# Fitting a three-helix minibinder to the UPF0122 protein MYPE4850

The starting design is a 63-residue minibinder with three helices, set against the UPF0122 protein MYPE4850 from Malacoplasma. Every structure here is predicted, and every binding outcome is computed from those structures rather than measured.

Target sequence: MKELDLSQISLLIDFYGNLLTDKQLQNLIDYYFNDLSLSEIAANNNVSRTAIHDSIKKSKNELEQFENKLKFIYRFNLRKEIYKQIKDNNLLDQLLETEVEQLWKTK

Starting binder: MMSKEEFKKKFKKAKKEVIKWVRKNPKATTKEALAEVRKLQKKYGLPSKKVMLKLMRIFDALK

This is the structural model for those sequences.
């Protein structure tokens, strides 16, 4: 189930997680970042382990399809190669601020 | 309870600390970076998953 490395899934969730439901996103966070087992997540949500497994699998596939079509991560990786050439740390810090956009607001 | 101004100030501090940490730890793994980000979230009272993800993006951008 954790066949993607943490760096890959972190970028998918960062760029596209806002396109998922809050429930889908929380299940991914619990599984990949909070290191909860499928059984623990299932217990916390009062559903079966199979339901959580299927939810996470579906969410991963959706995130991968978003990247297949939009290429935001591919383009980010191109920008990273340019960032490596910047000697002025003040300029680099400014560019990093653009990569970390204003947080999404919740209502 | 945190105001919008206090949130922005603390988030800016956390971002600067991630940048500093990554530069000091150029061979850090993603798991190590996540542990540091979680520590910073606790330090500044910024527990949301969105904050975590944005701080991790800084690590990924400098990696």
């Amino acid at each position: 189930m954790k066949e993607l490395d943490l760096s890959q899934i972190s970028l998918l969730i960062d760029f596209y997680g806002n396109l998922l439901t809050d429930k889908q996103l929380q299940n991914l966070i619990d599984y990949y970042f909070n290191d909860l087992s499928l059984s623990e997540i299932a217990a916390n949500n009062n559903v079966s382990r199979t339901a959580i497994h299927d939810s996470i699998k579906k969410s991963k596939n959706e995130l991968e399809q978003f990247e297949n079509k939009l290429k935001f991560i591919y383009r980010f990786n191109l920008r990273k190669e340019i960032y490596k050439q910047i000697k002025d740390n003040n300029l680099l810090d400014q560019l990093l601020e653009t990569e970390v956009e204003q947080l999404w607001k919740t209502k | 309870m945190m105001s919008k101004e206090e949130f922005k100030k603390k988030f800016k501090k956390a971002k600067k600390e991630v940048i500093k940490w990554v530069r000091k730890n150029p061979k850090a793994t993603t798991k190590e970076a996540l542990a540091e980000v979680r520590k910073l979230q606790k330090k500044y009272g910024l527990p949301s998953k969105k904050v975590m993800l944005k701080l991790m993006r800084i690590f990924d951008a400098l990696k």

Binder helix 3 makes the most extensive contact. Its Met52 and Leu53 lie against target Phe33, Lys54 and Arg57 form salt bridges with target Asp14, and Asp60 and Ala61 meet target Phe76. Farther along, its Ile58 and Leu62 touch target Val100 and Leu96, respectively. Helix 1 runs beside that same stretch of the target, while helix 2 reaches target Leu6, Ser7, Phe33 and Asn34.

Each trial mutates the running best, initially the starting design, and is compared with it.

## Helix 3 and its surroundings

In trial 1, Lys49Met is predicted to make the binder bind the target better. Lys49, in helix 3, rests against target Leu25 and Ile29, whereas methionine touches only Ile29. Binder Leu53 also picks up target Ser10, although some other contacts lapse, including the hydrogen bond from binder Arg38 to target Asn34. The benefit may come from removing a charge beside nonpolar side chains. Met49 is carried forward.

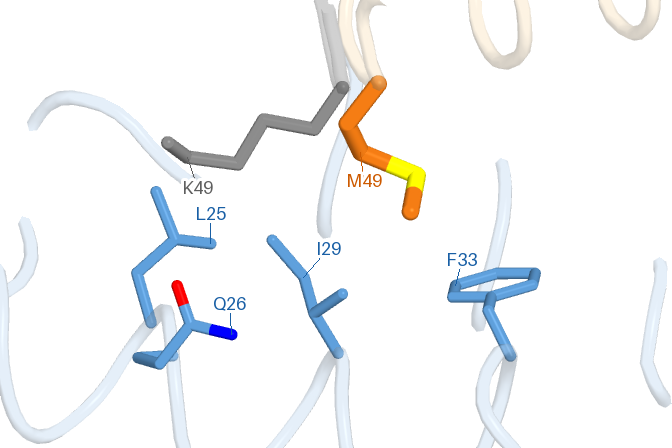
Lys49Met near target Leu25, Gln26, Ile29 and Phe33, with the old side chain gray, the new one orange and target residues blue. Here and below, any dashes link polar atoms that lie close in one sampled model; the description keeps to bonds found in a majority of the models.

In trial 2, what Pro47Asp does to predicted binding is leave it about as it is. Position 47 lies in the loop before helix 3, and neither residue makes a steady contact with the target. The new charge apparently has little to act on, and Pro47 stays.

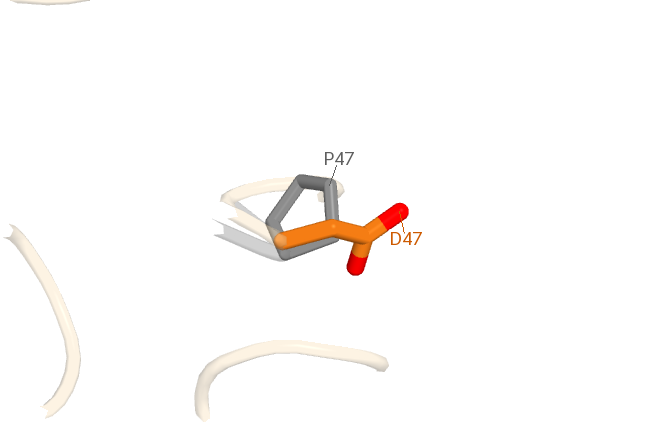
Pro47Asp, with no target residue close enough to be drawn.

According to the prediction for trial 3, Lys15Glu + Asp60Ile makes the binder far better at holding the target. In helix 3, Asp60 hydrogen-bonds to target Ser7 but also presses a carboxylate against target Leu11 and Phe76. Isoleucine packs against all three and keeps the backbone hydrogen bond to target Lys80. In helix 1, Glu15 only grazes the target and loses the salt bridge that Lys15 makes with target Glu97, but binder Lys12 takes over that pairing. Binder Phe7 and Phe11 gain contacts with target Leu103 and Trp104, respectively.

Burying a carboxylate costs it its surrounding water, so a hydrocarbon at position 60 is a plausible source of the gain, though the trial cannot separate the two mutations. Both enter the running best.

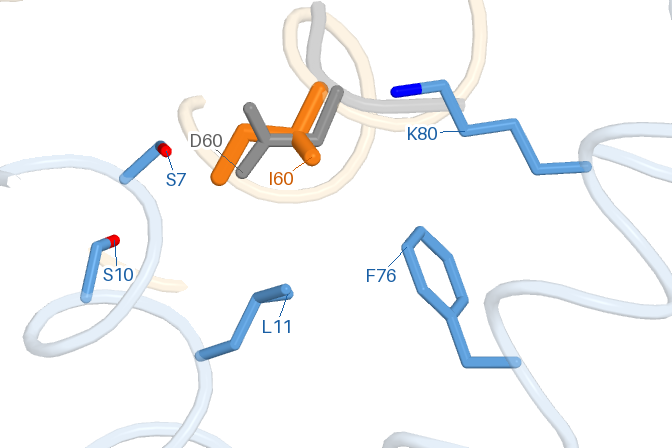
Asp60Ile among target Ser7, Ser10, Leu11, Phe76 and Lys80.

In trial 4, Lys54His + Ile60Phe is expected to make the binder bind far worse. His54, in helix 3, gives up the salt bridge from Lys54 to target Asp14 and instead hydrogen-bonds to the backbone of target Glu101. Phe60 keeps the partners of isoleucine and adds target Ser10, while binder Phe11 loses target Val100. The missing charge pair, the bulk of the ring, or both could be responsible. Neither mutation is kept.

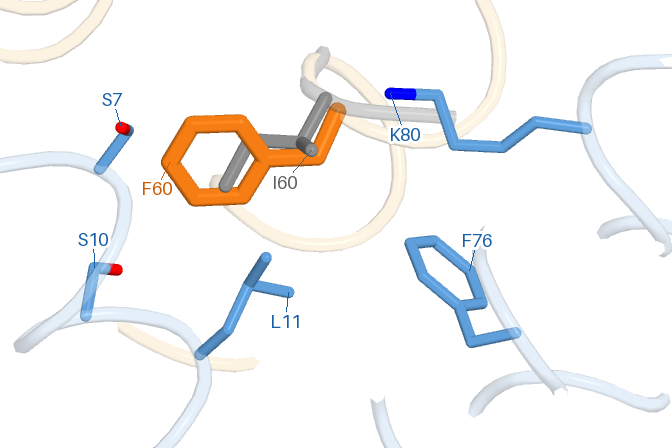
Ile60Phe among target Ser7, Ser10, Leu11, Phe76 and Lys80.

What Met52Ile + Leu53Lys does to modelled binding in trial 5 is weaken it greatly. In the running best, both helix 3 residues cover target Phe33, and Leu53 also meets target Ile13 and Asp14. The variant cannot be placed reliably on the target, so its contacts are unknown. Lysine might seem suited to Asp14, but it would bring a charge onto a largely nonpolar patch, and branched isoleucine may not reproduce the reach of methionine. The pair is discarded.

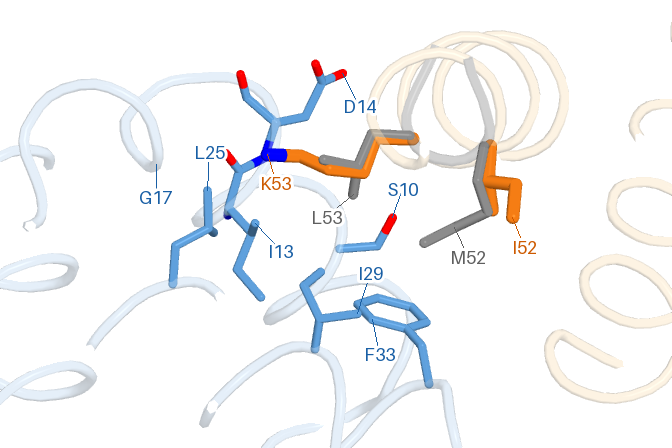
Met52Ile + Leu53Lys laid onto the earlier design's pose, near target Ser10, Ile13, Asp14, Leu25, Ile29 and Phe33.

## Contacts across the three helices

For trial 6, the prediction is that Phe7Gln leaves the binder no better or worse at holding the target. Phe7, early in helix 1, lies against target Leu103. Glutamine contacts the neighbouring Trp104 instead, and binder Lys12 loses its touch on that tryptophan. An aromatic ring seems dispensable at this edge, but the running best retains Phe7.

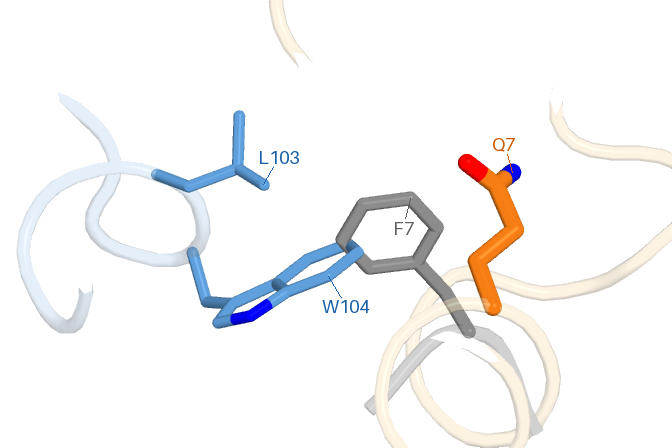
Phe7Gln beside target Leu103 and Trp104.

In trial 7, Arg23Met + Thr30Leu is predicted to make the binder bind far worse. Arg23, in helix 1, forms a hydrogen bond with target Asn89 and a salt bridge with target Asp93, while Thr30, in helix 2, sits against target Leu6 and Ser7. No dependable bound arrangement emerges for the variant. Methionine cannot supply those polar interactions, and leucine may be too large for the place threonine occupies, but their separate effects are unknown. Both are dropped.

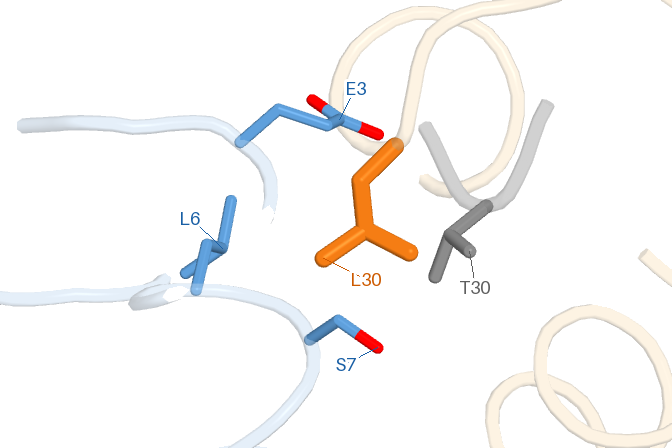
Thr30Leu near target Glu3, Leu6 and Ser7.

In trial 8, the computed effect of Thr30Ser + Lys63Arg is to leave binding essentially unchanged. Ser30 still touches target Leu6 and hydrogen-bonds to target Ser7. At the binder's C-terminus, Lys63 merely brushes target Lys80 and Lys84, whereas Arg63 also hydrogen-bonds to Ser7. A small hydroxyl-bearing residue appears to suit position 30, yet the new bonds bring no clear gain, and the running best stands.

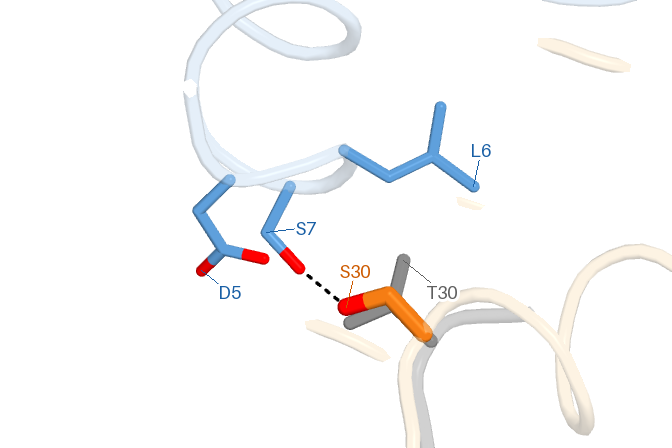
Thr30Ser near target Asp5, Leu6 and Ser7.

According to the prediction for trial 9, Leu53Met + Ile60Lys makes the binder far worse at holding the target. Met53 preserves the contacts of leucine with target Ile13, Asp14 and Phe33. Lys60 loses target Ser7 and places a charged side chain against target Leu11 and Phe76, close to target Lys80. Elsewhere, binder Leu34 loses target Phe33, and binder Glu15 approaches the like-charged target Glu97. Lys60 is the likelier cause, since aspartate also appears a poor match there, but Met53 cannot be cleared. Neither is retained.

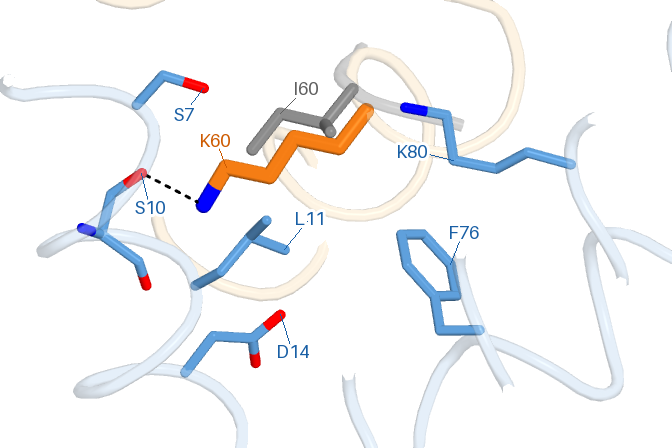
Ile60Lys among target Ser7, Ser10, Leu11, Asp14, Phe76 and Lys80.

In trial 10, Lys63Arg alone is expected to make the binder bind no differently. Like lysine, the arginine only skims target Lys80 and Lys84, and its hydrogen bond from trial 8 does not recur. Exchanging one positive side chain for another at this loosely engaged end seems to matter little. Lys63 remains.

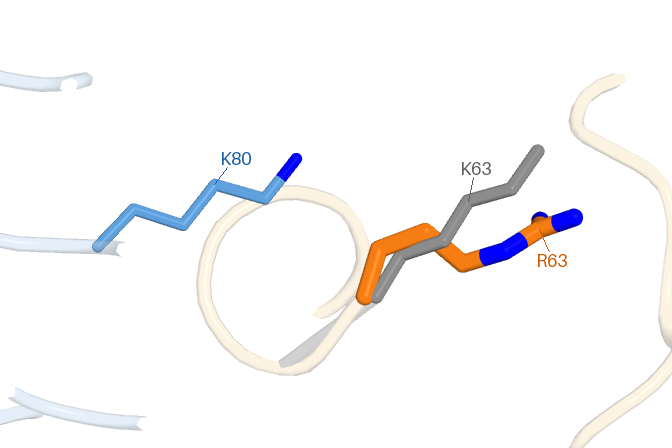
Lys63Arg near target Lys80.

What Arg38Gln does to predicted binding in trial 11 is leave it much the same. Arg38, in helix 2, hydrogen-bonds to target Asn34 and to the backbone of target Phe33. Glutamine keeps only the backbone bond, which suggests that neither the positive charge nor the bond to Asn34 is essential. The mutation is not adopted.

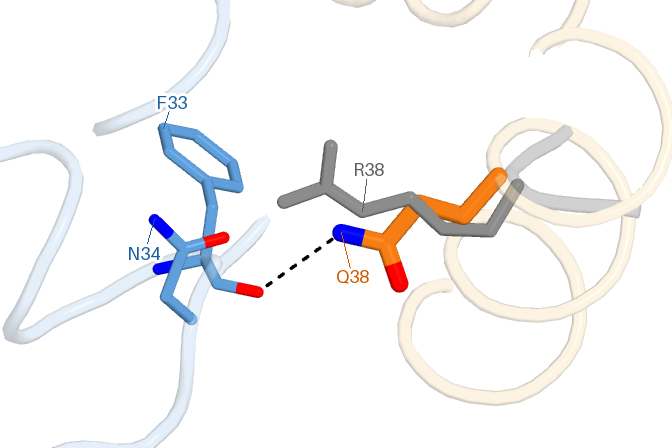
Arg38Gln beside target Phe33 and Asn34.

According to the prediction for trial 12, Met49Asn + Lys63Gln makes the binder better at holding the target. Asn49 touches target Ile29 just as methionine does, and Gln63 stays in faint contact with target Lys80 and Lys84, so the contacts do not explain the gain. Removing a positive charge near those lysines may ease repulsion, although neither mutation is tested alone. Position 49 evidently need not be hydrophobic. Both mutations join the running best.

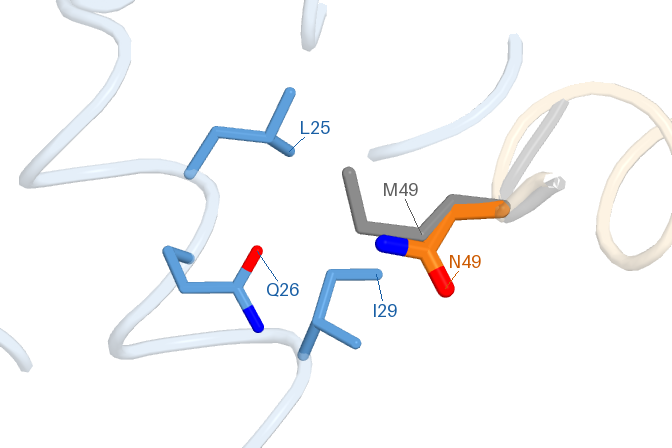
Met49Asn near target Leu25, Gln26 and Ile29.

## The target's C-terminal region

In trial 13, Met1Asp is predicted to make the binder bind about as before. Neither residue at the binder's N-terminus holds a steady contact with the target, which probably explains the indifference to charge. Met1 stays.

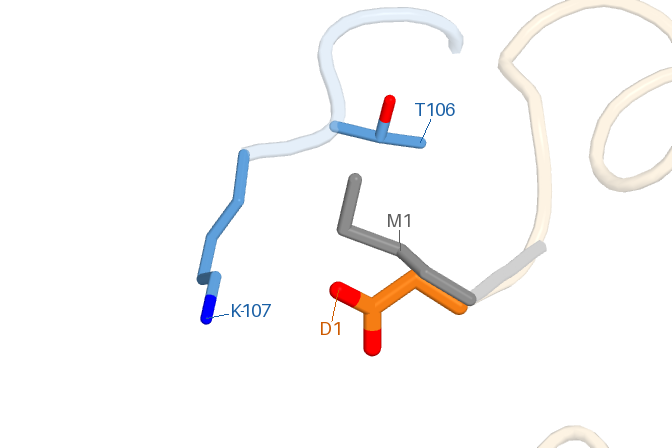
Met1Asp near target Thr106 and Lys107.

In trial 14, what Ile58Thr + Leu62Tyr does to modelled binding is weaken it sharply. In helix 3, Ile58 packs against target Leu96 and Val100, and Leu62 against Leu96. The smaller, polar Thr58 keeps only a slight touch on Val100, while Tyr62 spreads over both target residues. Helix 1 loses contacts too: binder Phe11 with Val100, Ile19 with Leu96, and the hydrogen bond from Arg23 to target Asn89. Together the mutations seem to disturb a nonpolar cluster shared by the two helices, and they are discarded.

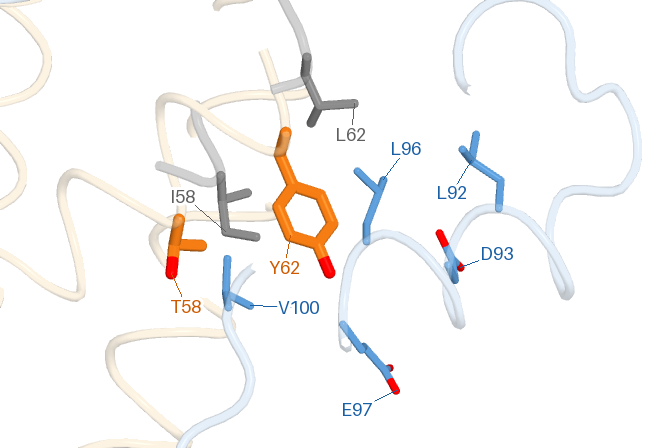
Ile58Thr + Leu62Tyr near target Leu92, Asp93, Leu96, Glu97 and Val100.

The prediction for trial 15 is that Phe7Val leaves the binder no better or worse at holding the target. In this running best, Phe7 only grazes target Trp104, and valine has no steady partner. As with glutamine, losing the ring appears to cost little. Phe7 is left in place.

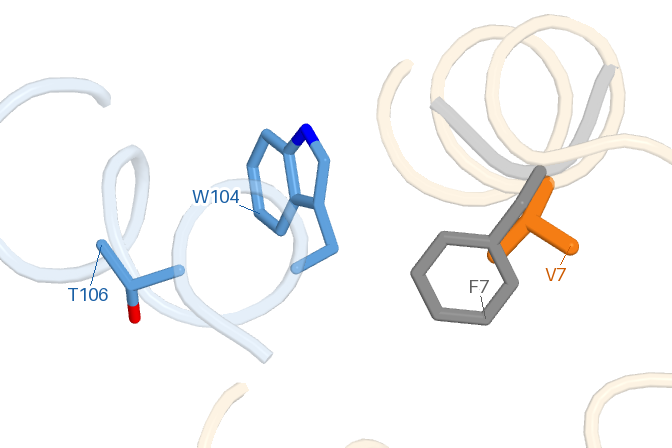
Phe7Val near target Trp104 and Thr106.

In trial 16, Lys4Arg + Arg23Tyr is expected to make the binder bind about equally well. In helix 1, Lys4 just brushes target Thr106, whereas Arg4 rests against target Trp104. Tyr23 makes no lasting contact, giving up the bonds to target Asn89 and Asp93, and binder Ile60 loses its backbone bond to target Lys80. Either these interactions contribute little or Arg4 compensates. Arg23 is therefore replaceable in this setting, which turns suspicion in trial 7 toward Thr30Leu without settling the matter. The running best is unchanged.

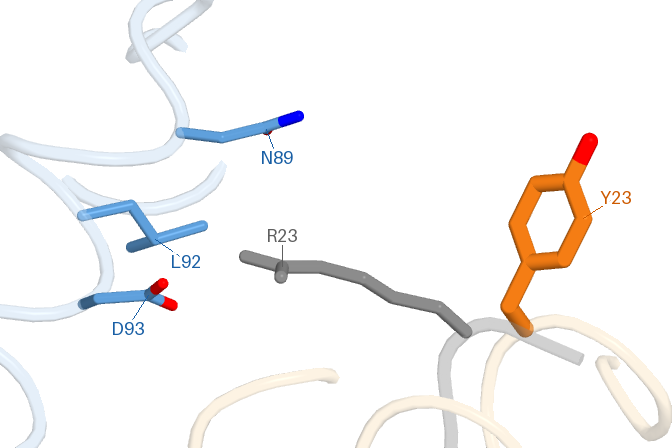
Arg23Tyr near target Asn89, Leu92 and Asp93.

In trial 17, the computed effect of Ile58Tyr is to weaken binding. Tyrosine still reaches target Leu96 and Val100, but binder Ile19 loses Leu96 and binder Arg23 loses its hydrogen bond to target Asn89. The larger ring may keep helix 1 from settling against the target. Alongside the threonine variant, this suggests that position 58 needs a nonpolar side chain of about isoleucine's size. Ile58 is retained.

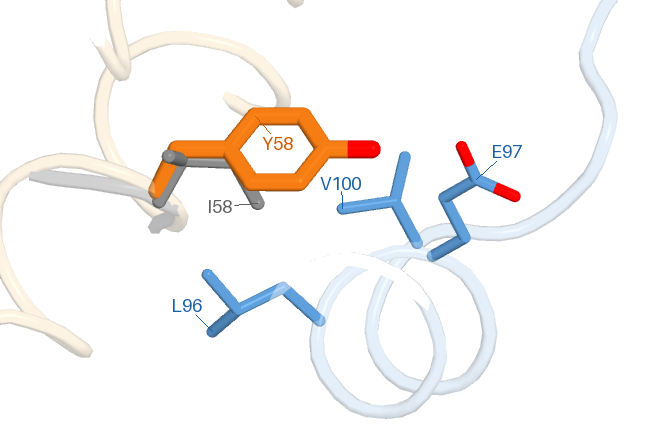
Ile58Tyr beside target Leu96, Glu97 and Val100.

## The resulting complex

The best design overall comes from trial 12 and carries Lys15Glu + Lys49Asn + Asp60Ile + Lys63Gln. It is predicted to bind far better than the starting design, and its interface is modelled with confidence.

Final binder: MMSKEEFKKKFKKAEKEVIKWVRKNPKATTKEALAEVRKLQKKYGLPSNKVMLKLMRIFIALQ

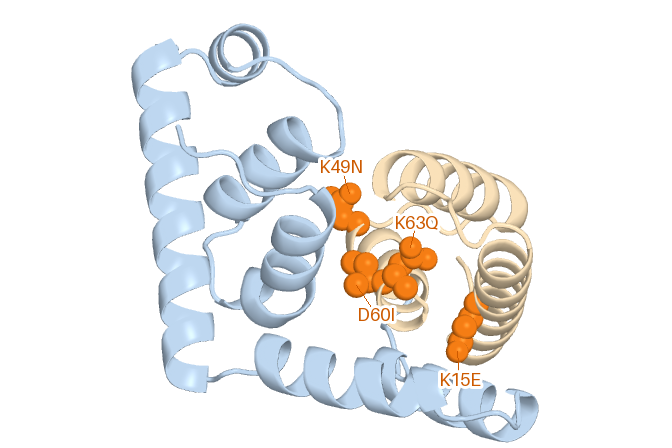
The whole final complex, with the target pale blue, the binder pale orange and the side chains that differ from the start as orange spheres.

## What the target asks of a binder

The predictions favor an interface carried by helix 3, with medium-sized nonpolar side chains on the target's hydrophobic patches. Binder Ile60 covers target Leu11 and Phe76, binder Met52 and Leu53 cover target Phe33, and binder Ile58 and Leu62, supported by Phe11 and Ile19, cover target Leu96 and Val100. Beside these, the favored designs keep positive Lys54 and Arg57 paired with target Asp14, and a small threonine or serine at position 30 against target Leu6 and Ser7.

Neutral residues are favored at binder position 49 and possibly at 63, while positions 1, 7, 38 and 47 tolerate the substitutions tried. The predictions argue against charge at positions 53 and 60, aromatic bulk at 58, 60 and 62, and a small polar residue at 58. Of these warnings, only the one against tyrosine at 58 rests on an isolated mutation; the rest are inferred from pairs.